The starting design was a 64-residue minibinder of three helices, modelled with its first two helices lying against a largely helical face of the target, a RusA-like resolvase.

Target sequence: MRARNPVTTIRIDLPWQSPPLTANDRLHHYAKARETAAIRRDVYWLAVRHRLPKDVSHVTVQLHWVPATRRRRDPINLHPTQKALVDALTAGTAKHPGYGLVADDTPDYVTDHLPVIHPPSSDTTARMWVELTITEAA

Starting binder sequence: SYREFYRELAREFGGDPDFRAYLRQGLADAEEFLRDDAADAPPELVRSFRDEEAALREVLRELQ

The predicted pose of the binder on its target:
Amino acid sequence: MRARNPVTTIRIDLPWQSPPLTANDRLHHYAKARETAAIRRDVYWLAVRHRLPKDVSHVTVQLHWVPATRRRRDPINLHPTQKALVDALTAGTAKHPGYGLVADDTPDYVTDHLPVIHPPSSDTTARMWVELTITEAA
Amino acid sequence: SYREFYRELAREFGGDPDFRAYLRQGLADAEEFLRDDAADAPPELVRSFRDEEAALREVLRELQ
């Protein structure tokens, strides 16, 4: 019986106090495209800084948010932000390469967990982070 | 905060021309949003872009 591949969970703090893209966002088409590109660039440099591995076999991705205020919110509305984050971690294309943590965003390589929205803290600084659970190739 | 985010990256990557290009593109995108789209955007999104713009200007000036 072979030993299991190493699994590592890492938290990467994000600079955003609220999700840059939401499913309820009423922005124009152009603003969504710009925000998506900005998210992917931010995430790429965070991946470089955290020295994430390349070409791993699988990653589980979960976005976390502590909002500044209590409101009724649906975690699924954070999915557009999480998708852009995932896209930045793939190999990308020759014209727009990604970091290359995984080869592609198909289920063989990526599992998206539903984002988590936490209660606001009493001192109310909003924050976001992503948890990555990385399974490396043997 | 955006200021802490960019400064921490700049400590490690500030000499990299690709990183400086990333900062300049971020500034250009924020300026374009604030000029073209801010009137129709939610206030918290506009505030976020203003914070990003201010942070990028400050960090780029520190790197020159």
């Amino acid at each position: 019986m072979r030993a299991r591949n190493p699994v590592t969970t890492i938290r990467i703090d994000l600079p955003w106090q609220s999700p840059p893209l939401t499913a309820n966002d009423r922005l124009h088409h152009y603003a969504k495209a710009r925000e998506t590109a900005a998210i992917r660039r931010d995430v790429y440099w965070l991946a470089v800084r955290h020295r994430l591995p390349k070409d791993v076999s699988h990653v589980t991705v979960q976005l976390h948010w502590v909002p500044a205020t209590r409101r009724r919110r649906d975690p699924i509305n954070l999915h557009p932000t999480q998708k852009a984050l995932v896209d930045a971690l793939t190999a990308g294309t020759a014209k727009h390469p990604g970091y290359g943590l995984v080869a592609d965003d198909t289920p063989d390589y990526v599992t998206d967990h539903l984002p988590v929205i936490h209660p606001p803290s009493s001192d109310t600084t909003a924050r976001m982070w992503v948890e990555l659970t990385i399974t490396e190739a043997a | 905060s955006y200021r802490e985010f960019y400064r921490e990256l700049a400590r490690e990557f500030g000499g990299d021309p690709d990183f400086r290009a990333y900062l300049r593109q971020g500034l250009a995108d924020a300026e374009e949003f604030l000029r073209d789209d801010a009137a129709d955007a939610p206030p918290e999104l506009v505030r976020s872009f203003r914070d990003e713009e201010a942070a990028l200007r400050e960090v780029l000036r520190e790197l020159q």

All structures and outcomes here were computed rather than measured, with each edit judged by comparing the predicted interfaces with and without it.

The binder's L9, F13, D18, F19 and Y22 gathered around the target's W45. On one side, the first helix ran past target residues P15, W16, L46 and R49. On the other, the second helix met the target's R41, D42 and R34, while the third reached its L27, E35 and R71. Each trial made an edit to the baseline, meaning the best design up to that point.

Trial 1 changed R to Q at position 7, a site on the first helix with no steady contact to the target. The variant was neither a better nor a poorer predicted binder. Glutamine also stayed clear of the target, which probably explains why removing the charge mattered so little. The baseline kept R7.

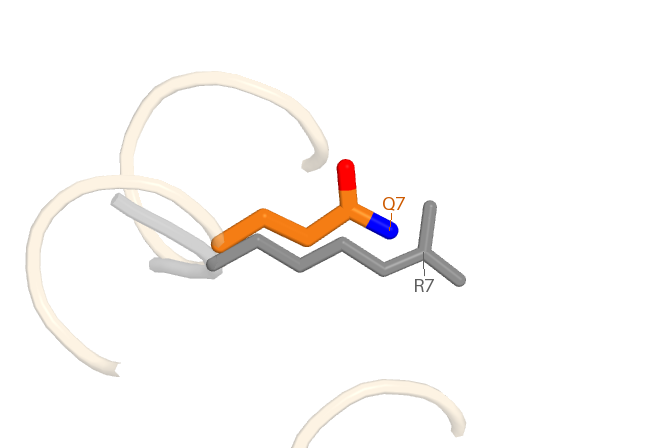
R to Q at position 7, with the old side chain in gray and the new in orange; target residues, blue in close-ups, are too distant to appear here. Each close-up shows one of several predicted models, with close polar atoms joined by dashes; the text counts only contacts that most of the models share.

Trial 2 changed E to Q at position 12, where the glutamate had formed a salt bridge with the target's R51. Predicted stability stayed about the same, and E12 was retained. The neutral amide gave up the salt bridge and only grazed the target's R49. The charge pair may have been worth little, as is common when water competes for both partners.

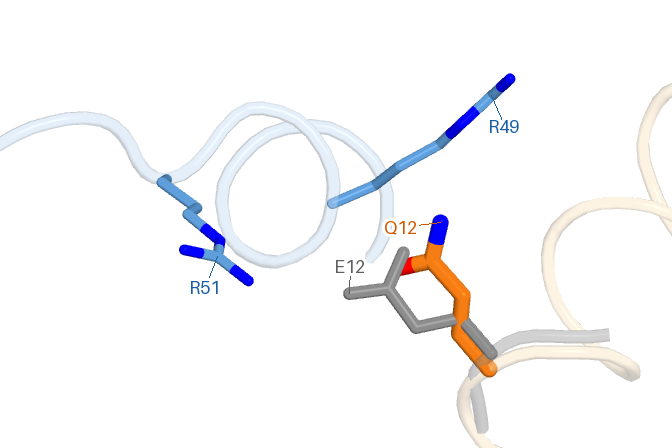
E to Q at position 12, beside target residues R49 and R51.

In trial 3 the edit was F to L at position 5, whose ring had rested against the target's P15, D42 and L46. It was expected neither to help nor to hurt, so the baseline stood. Leucine still met P15 and L46 but not D42, and the binder's Y2 gained a hydrogen bond to the target's W16. A smaller hydrophobic side chain apparently served this patch about as well as the ring.

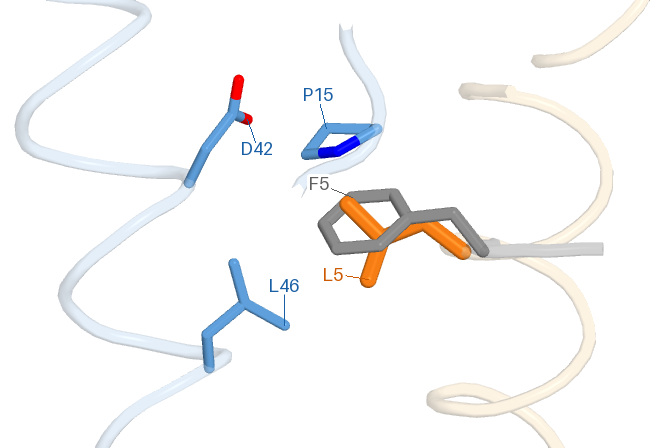
F to L at position 5, with the target's P15, D42 and L46.

Trial 4 changed F to S at position 19, on the second helix, where phenylalanine had leaned on the target's W45. The edit was predicted to destabilize the complex severely and was dropped. The variant could not be placed reliably on the target, leaving no new contacts to read. A small, polar serine probably could not replace the broad nonpolar surface that had covered the tryptophan.

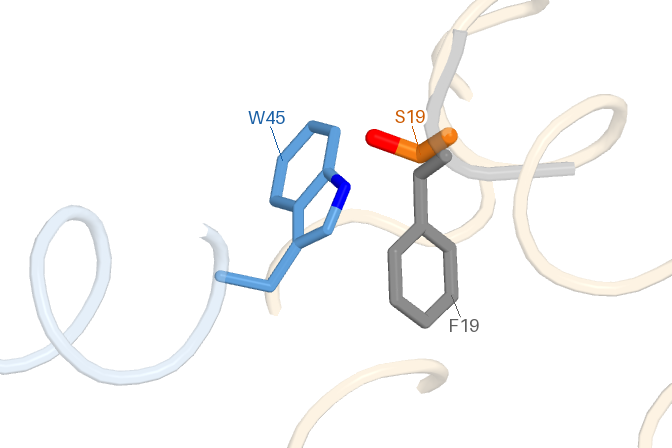
F to S at position 19, laid onto the earlier design's pose beside the target's W45.

Trial 5 changed F to I at position 13, a first-helix residue that had touched the target's W45, V48 and R49. This gave a far poorer predicted binder, and F13 stayed. No trustworthy bound arrangement emerged. Isoleucine is hydrophobic too, but shorter and branched near the backbone, so the site seemed to depend on the reach or flat shape of the ring.

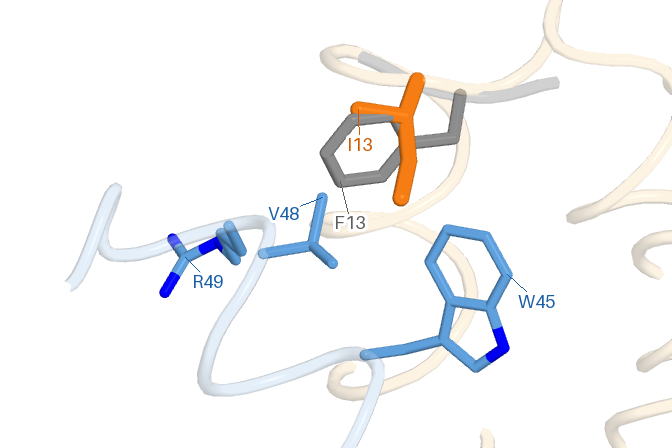
F to I at position 13, with target residues W45, V48 and R49.

Trial 6 turned to the start of the binder chain, with S to I at position 1. Serine had made no lasting contact with the target. The edit was expected to hurt and was not kept. Isoleucine settled against the target's P15 and Q17, while the binder's E8 lost its packing against the target's R49. The new contact may have shifted the first helix at a cost farther along, a reminder that added contacts need not improve an interface.

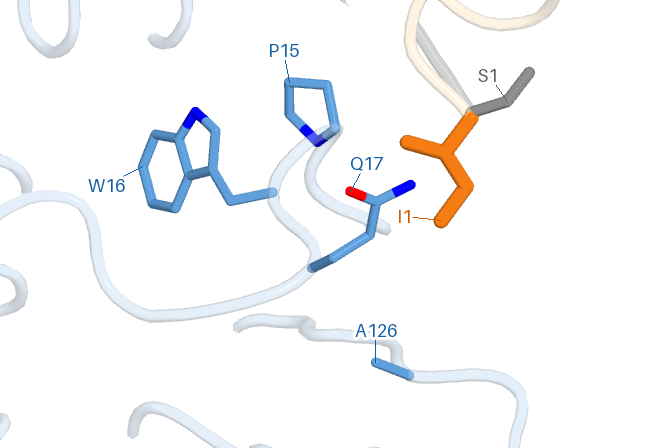
S to I at position 1, near the target's P15, W16 and Q17.

Trial 7 changed L to N at position 45 of the binder, on the third helix, where leucine had touched the target's L27. The edit was predicted to stabilize the complex, and it entered the baseline. Asparagine kept the contact with L27 and added hydrogen bonds to the target's E35 and to the backbone of its P20. The binder's F33 and D37 also came against the target's A31. An amide probably suited this spot because it could engage polar groups that leucine could not.

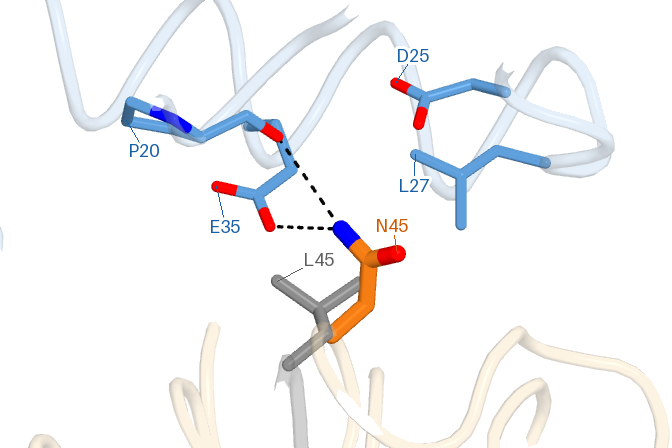
L to N at binder position 45, among the target's P20, D25, L27 and E35.

Trial 8 changed N to H at position 45, replacing the asparagine that had engaged the target's P20, L27 and E35. Predicted binding was essentially unchanged, and the baseline kept N45. Histidine traded those contacts for a hydrogen bond to the target's D25, and the binder's D37 left the target's A31. With several acceptors nearby, the ability to donate a hydrogen bond seemed to matter more than the particular partner.

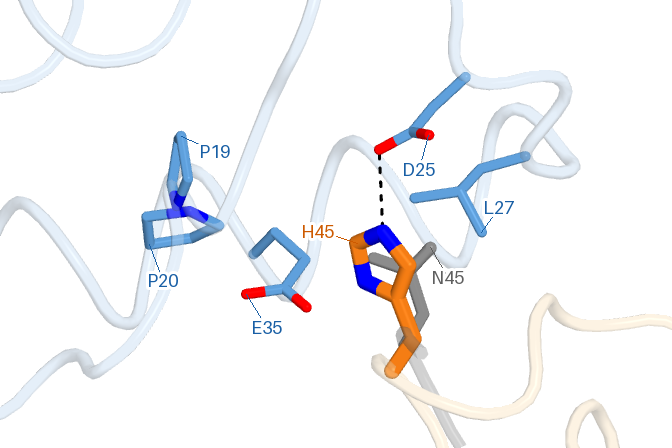
N to H at binder position 45, with target residues P19, P20, D25, L27 and E35.

In trial 9 the edit was Y to I at position 22. This second-helix tyrosine had lain against the target's R41, D42 and W45 and was hydrogen-bonded to D42. The change was expected to hurt badly, so Y22 remained. Isoleucine still touched R41 and W45 but lost D42, and the binder's D18 and Q25 came away from the target's W45 and R41, respectively. New hydrogen bonds from the binder's Y2 to the target's W16 and D42, and from the binder's Y6 to D42, did not compensate. Tyrosine's value probably lay in combining a broad ring with a polar tip.

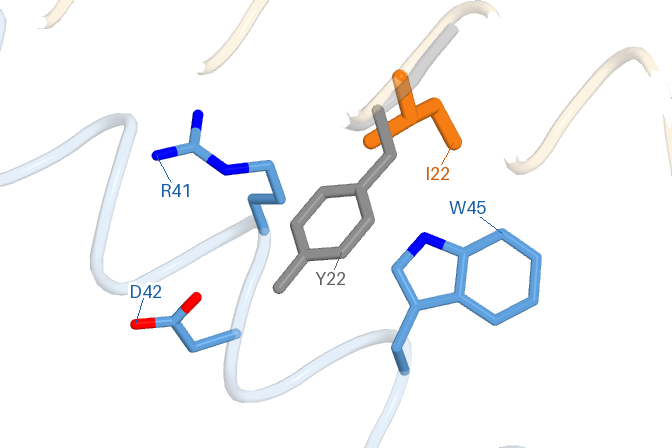
Y to I at position 22, facing the target's R41, D42 and W45.

Trial 10 changed F to H at position 5, where phenylalanine had contacted the target's P15, D42 and L46. The result was a better predicted binder, and the baseline now carried H5 along with N45. Histidine touched P15 and L46 but not D42. Elsewhere, the binder's F33 and D37 parted from the target's A31, and its N45 from the target's L27. The contacts did not explain the gain, since leucine at position 5 had touched the same residues without benefit.

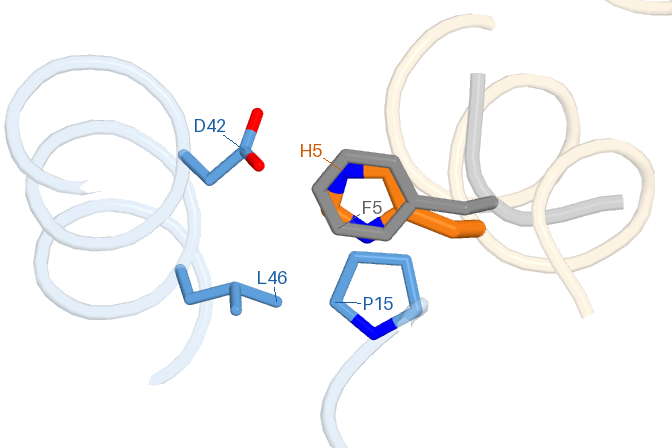
F to H at position 5, beside target residues P15, D42 and L46.

Trial 11 changed G to N at position 26, a second-helix site that had no steady partner on the target. This edit was expected to help, and it joined H5 and N45 in the baseline. Asparagine formed hydrogen bonds to the target's R41 and D42, while the binder's E32 gained packing and a hydrogen bond with the target's Y30. An amide can accept a hydrogen bond from arginine and donate one to aspartate, which likely made it a good match for these oppositely charged neighbors.

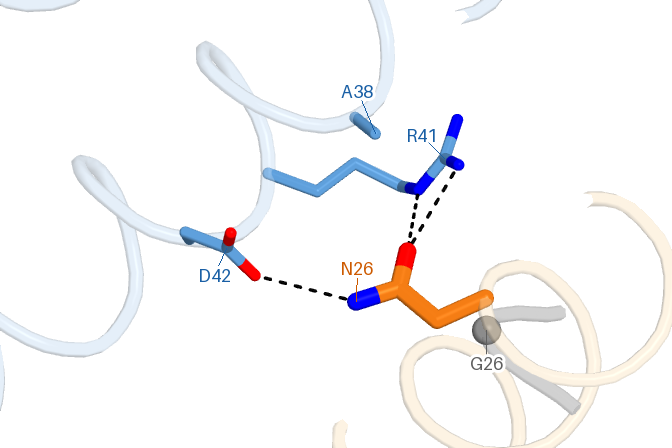
G to N at position 26, with the target's A38, R41 and D42.

Trial 12 changed H to V at position 5, where histidine had rested on the target's P15 and L46. The complex was predicted to be about as stable as before, and H5 was kept. Valine touched only P15. The binder's Y2 gained a backbone-to-backbone hydrogen bond with that proline, and its L9 reached the target's L46. The target's R49 gained a salt bridge to the binder's E12 but lost packing from the binder's E8. These adjustments may have made up for the smaller side chain, suggesting that no ring was required here.

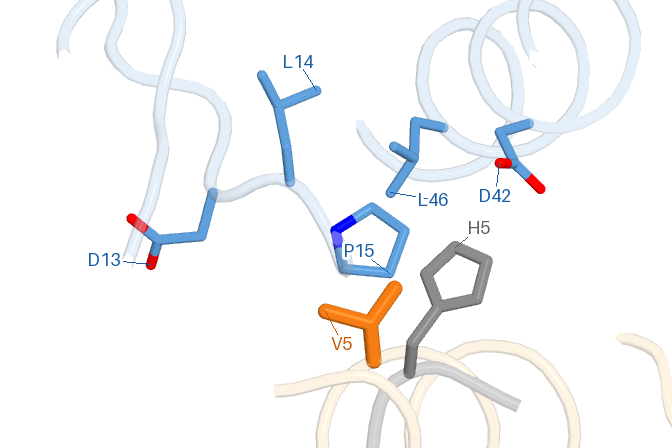
H to V at position 5, near target residues including P15, D42 and L46.

Trial 13 tried Y to I at position 22 on the baseline that now included H5 and N26. Tyrosine had still packed against the target's R41, D42 and W45, with its hydrogen bond to D42. The variant was a much poorer predicted binder and was set aside. Its position on the target could not be modelled with confidence. The binder's N26 apparently could not stand in for the tyrosine, despite sharing some of its partners.

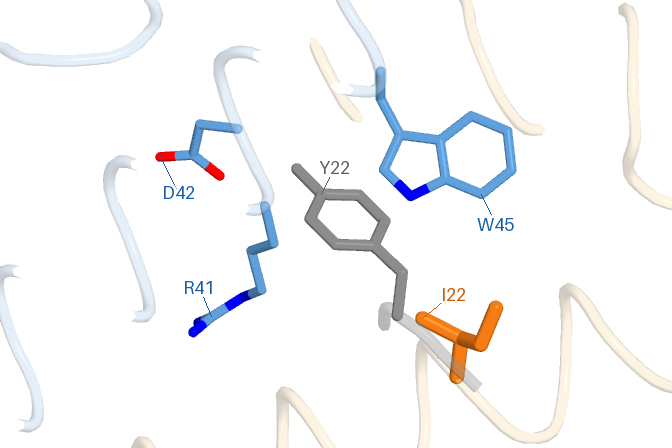
Y to I at position 22, shown with target residues R41, D42 and W45.

In trial 14 the edit was F to V at position 19, replacing a ring that had lain on the target's W45. It was predicted to destabilize the complex greatly, and F19 stayed. No dependable placement was found for the variant. Taken with the serine result, this suggested that nonpolar character alone was insufficient and that the site needed a large, perhaps aromatic, side chain.

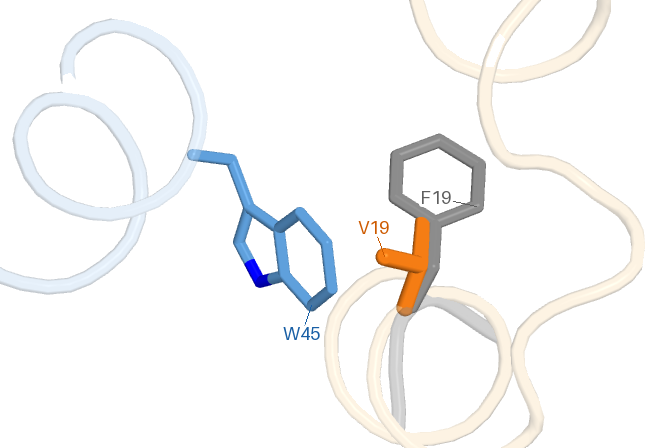
F to V at position 19, superimposed on the earlier design's pose with the target's W45.

Trial 15 changed Q to Y at position 25, where glutamine had lain along the target's R41. The edit was expected to hurt a great deal and was discarded. The bound structure was too uncertain for contacts to reveal why. One possibility is that a rigid, bulky ring did not fit where a slender, flexible side chain had.

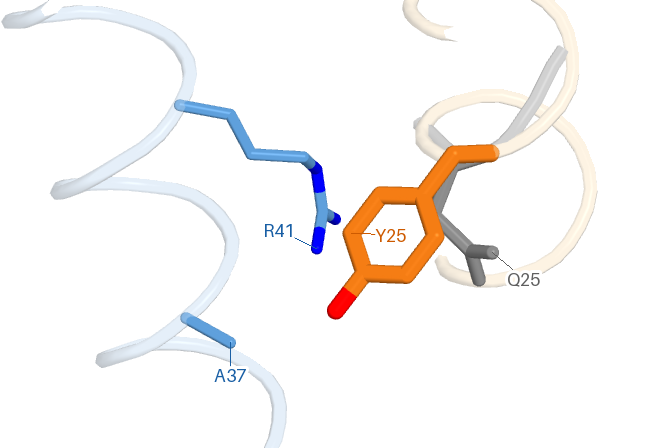
Q to Y at position 25, laid onto the earlier design's pose near the target's A37 and R41.

Trial 16 changed E to V at position 32. Glutamate had made a salt bridge with the target's R34, along with packing and a hydrogen bond to its Y30. The variant was about as good a predicted binder as the baseline, which kept E32. Valine simply rested against R34, so the lost polar interactions seemed to have offered little net benefit.

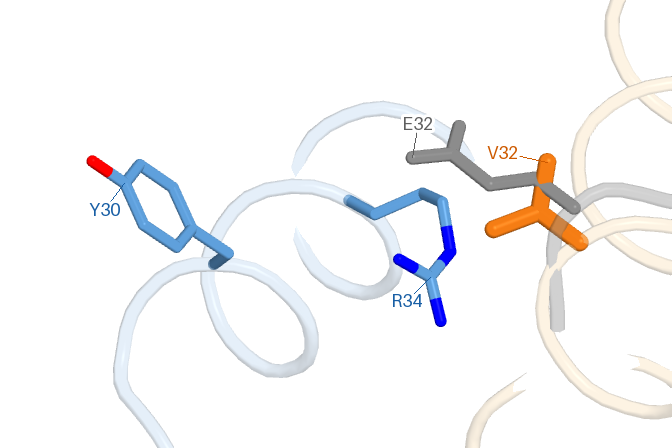
E to V at position 32, beside the target's Y30 and R34.

Trial 17 changed E to A at position 32, removing the same glutamate from between the target's Y30 and R34. No appreciable change in stability was predicted, and the baseline stood. Alanine also touched only R34. Its small size made it unlikely that valine's bulk had been masking a loss, and the position appeared simply to be tolerant.

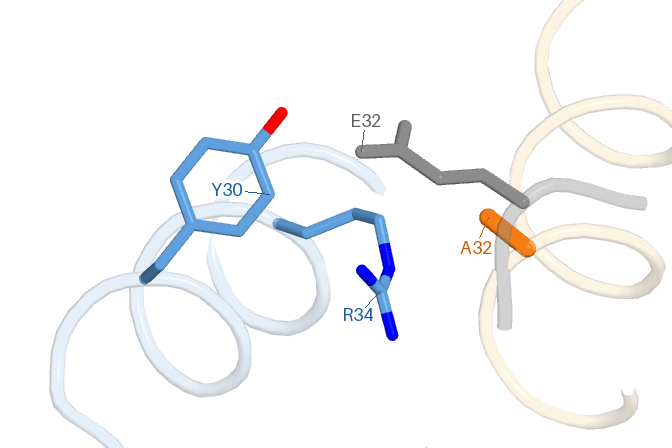
E to A at position 32, with target residues Y30 and R34.

The best design overall carried F to H at position 5, G to N at position 26 and L to N at position 45. It was a far better predicted binder than the starting design, and its interface was modelled with confidence.

Final binder sequence: SYREHYRELAREFGGDPDFRAYLRQNLADAEEFLRDDAADAPPENVRSFRDEEAALREVLRELQ

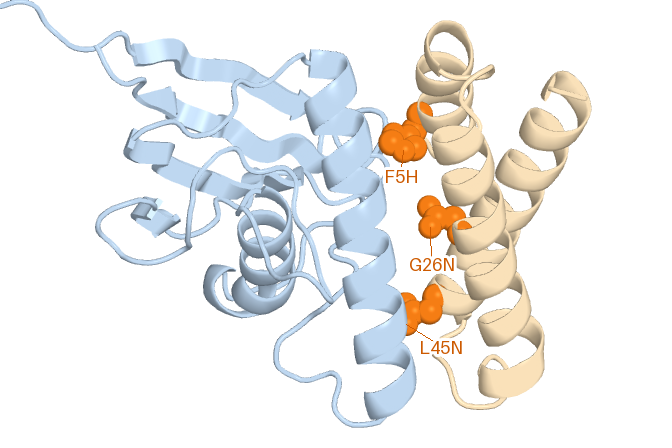
The whole final complex, with the target in pale blue, the binder in pale orange and the side chains that differ from the start as orange spheres.

Against this target, the predictions favored keeping large aromatic side chains around the target's W45: phenylalanine at binder positions 13 and 19, and tyrosine at 22, which also hydrogen-bonded to the target's D42. Beyond that cluster, they favored polar side chains able to form hydrogen bonds. These were asparagine at binder position 26, facing the target's R41 and D42, and asparagine or histidine at binder position 45, near the target's P20, D25 and E35. At binder position 5, beside the target's P15, histidine was preferred to phenylalanine, and valine did about as well as histidine. The charges at binder positions 7, 12 and 32 each appeared dispensable. The edits to avoid, by these predictions, were smaller nonaromatic residues at binder positions 13, 19 or 22, a bulky tyrosine in place of glutamine at 25 and, less severely, isoleucine at position 1.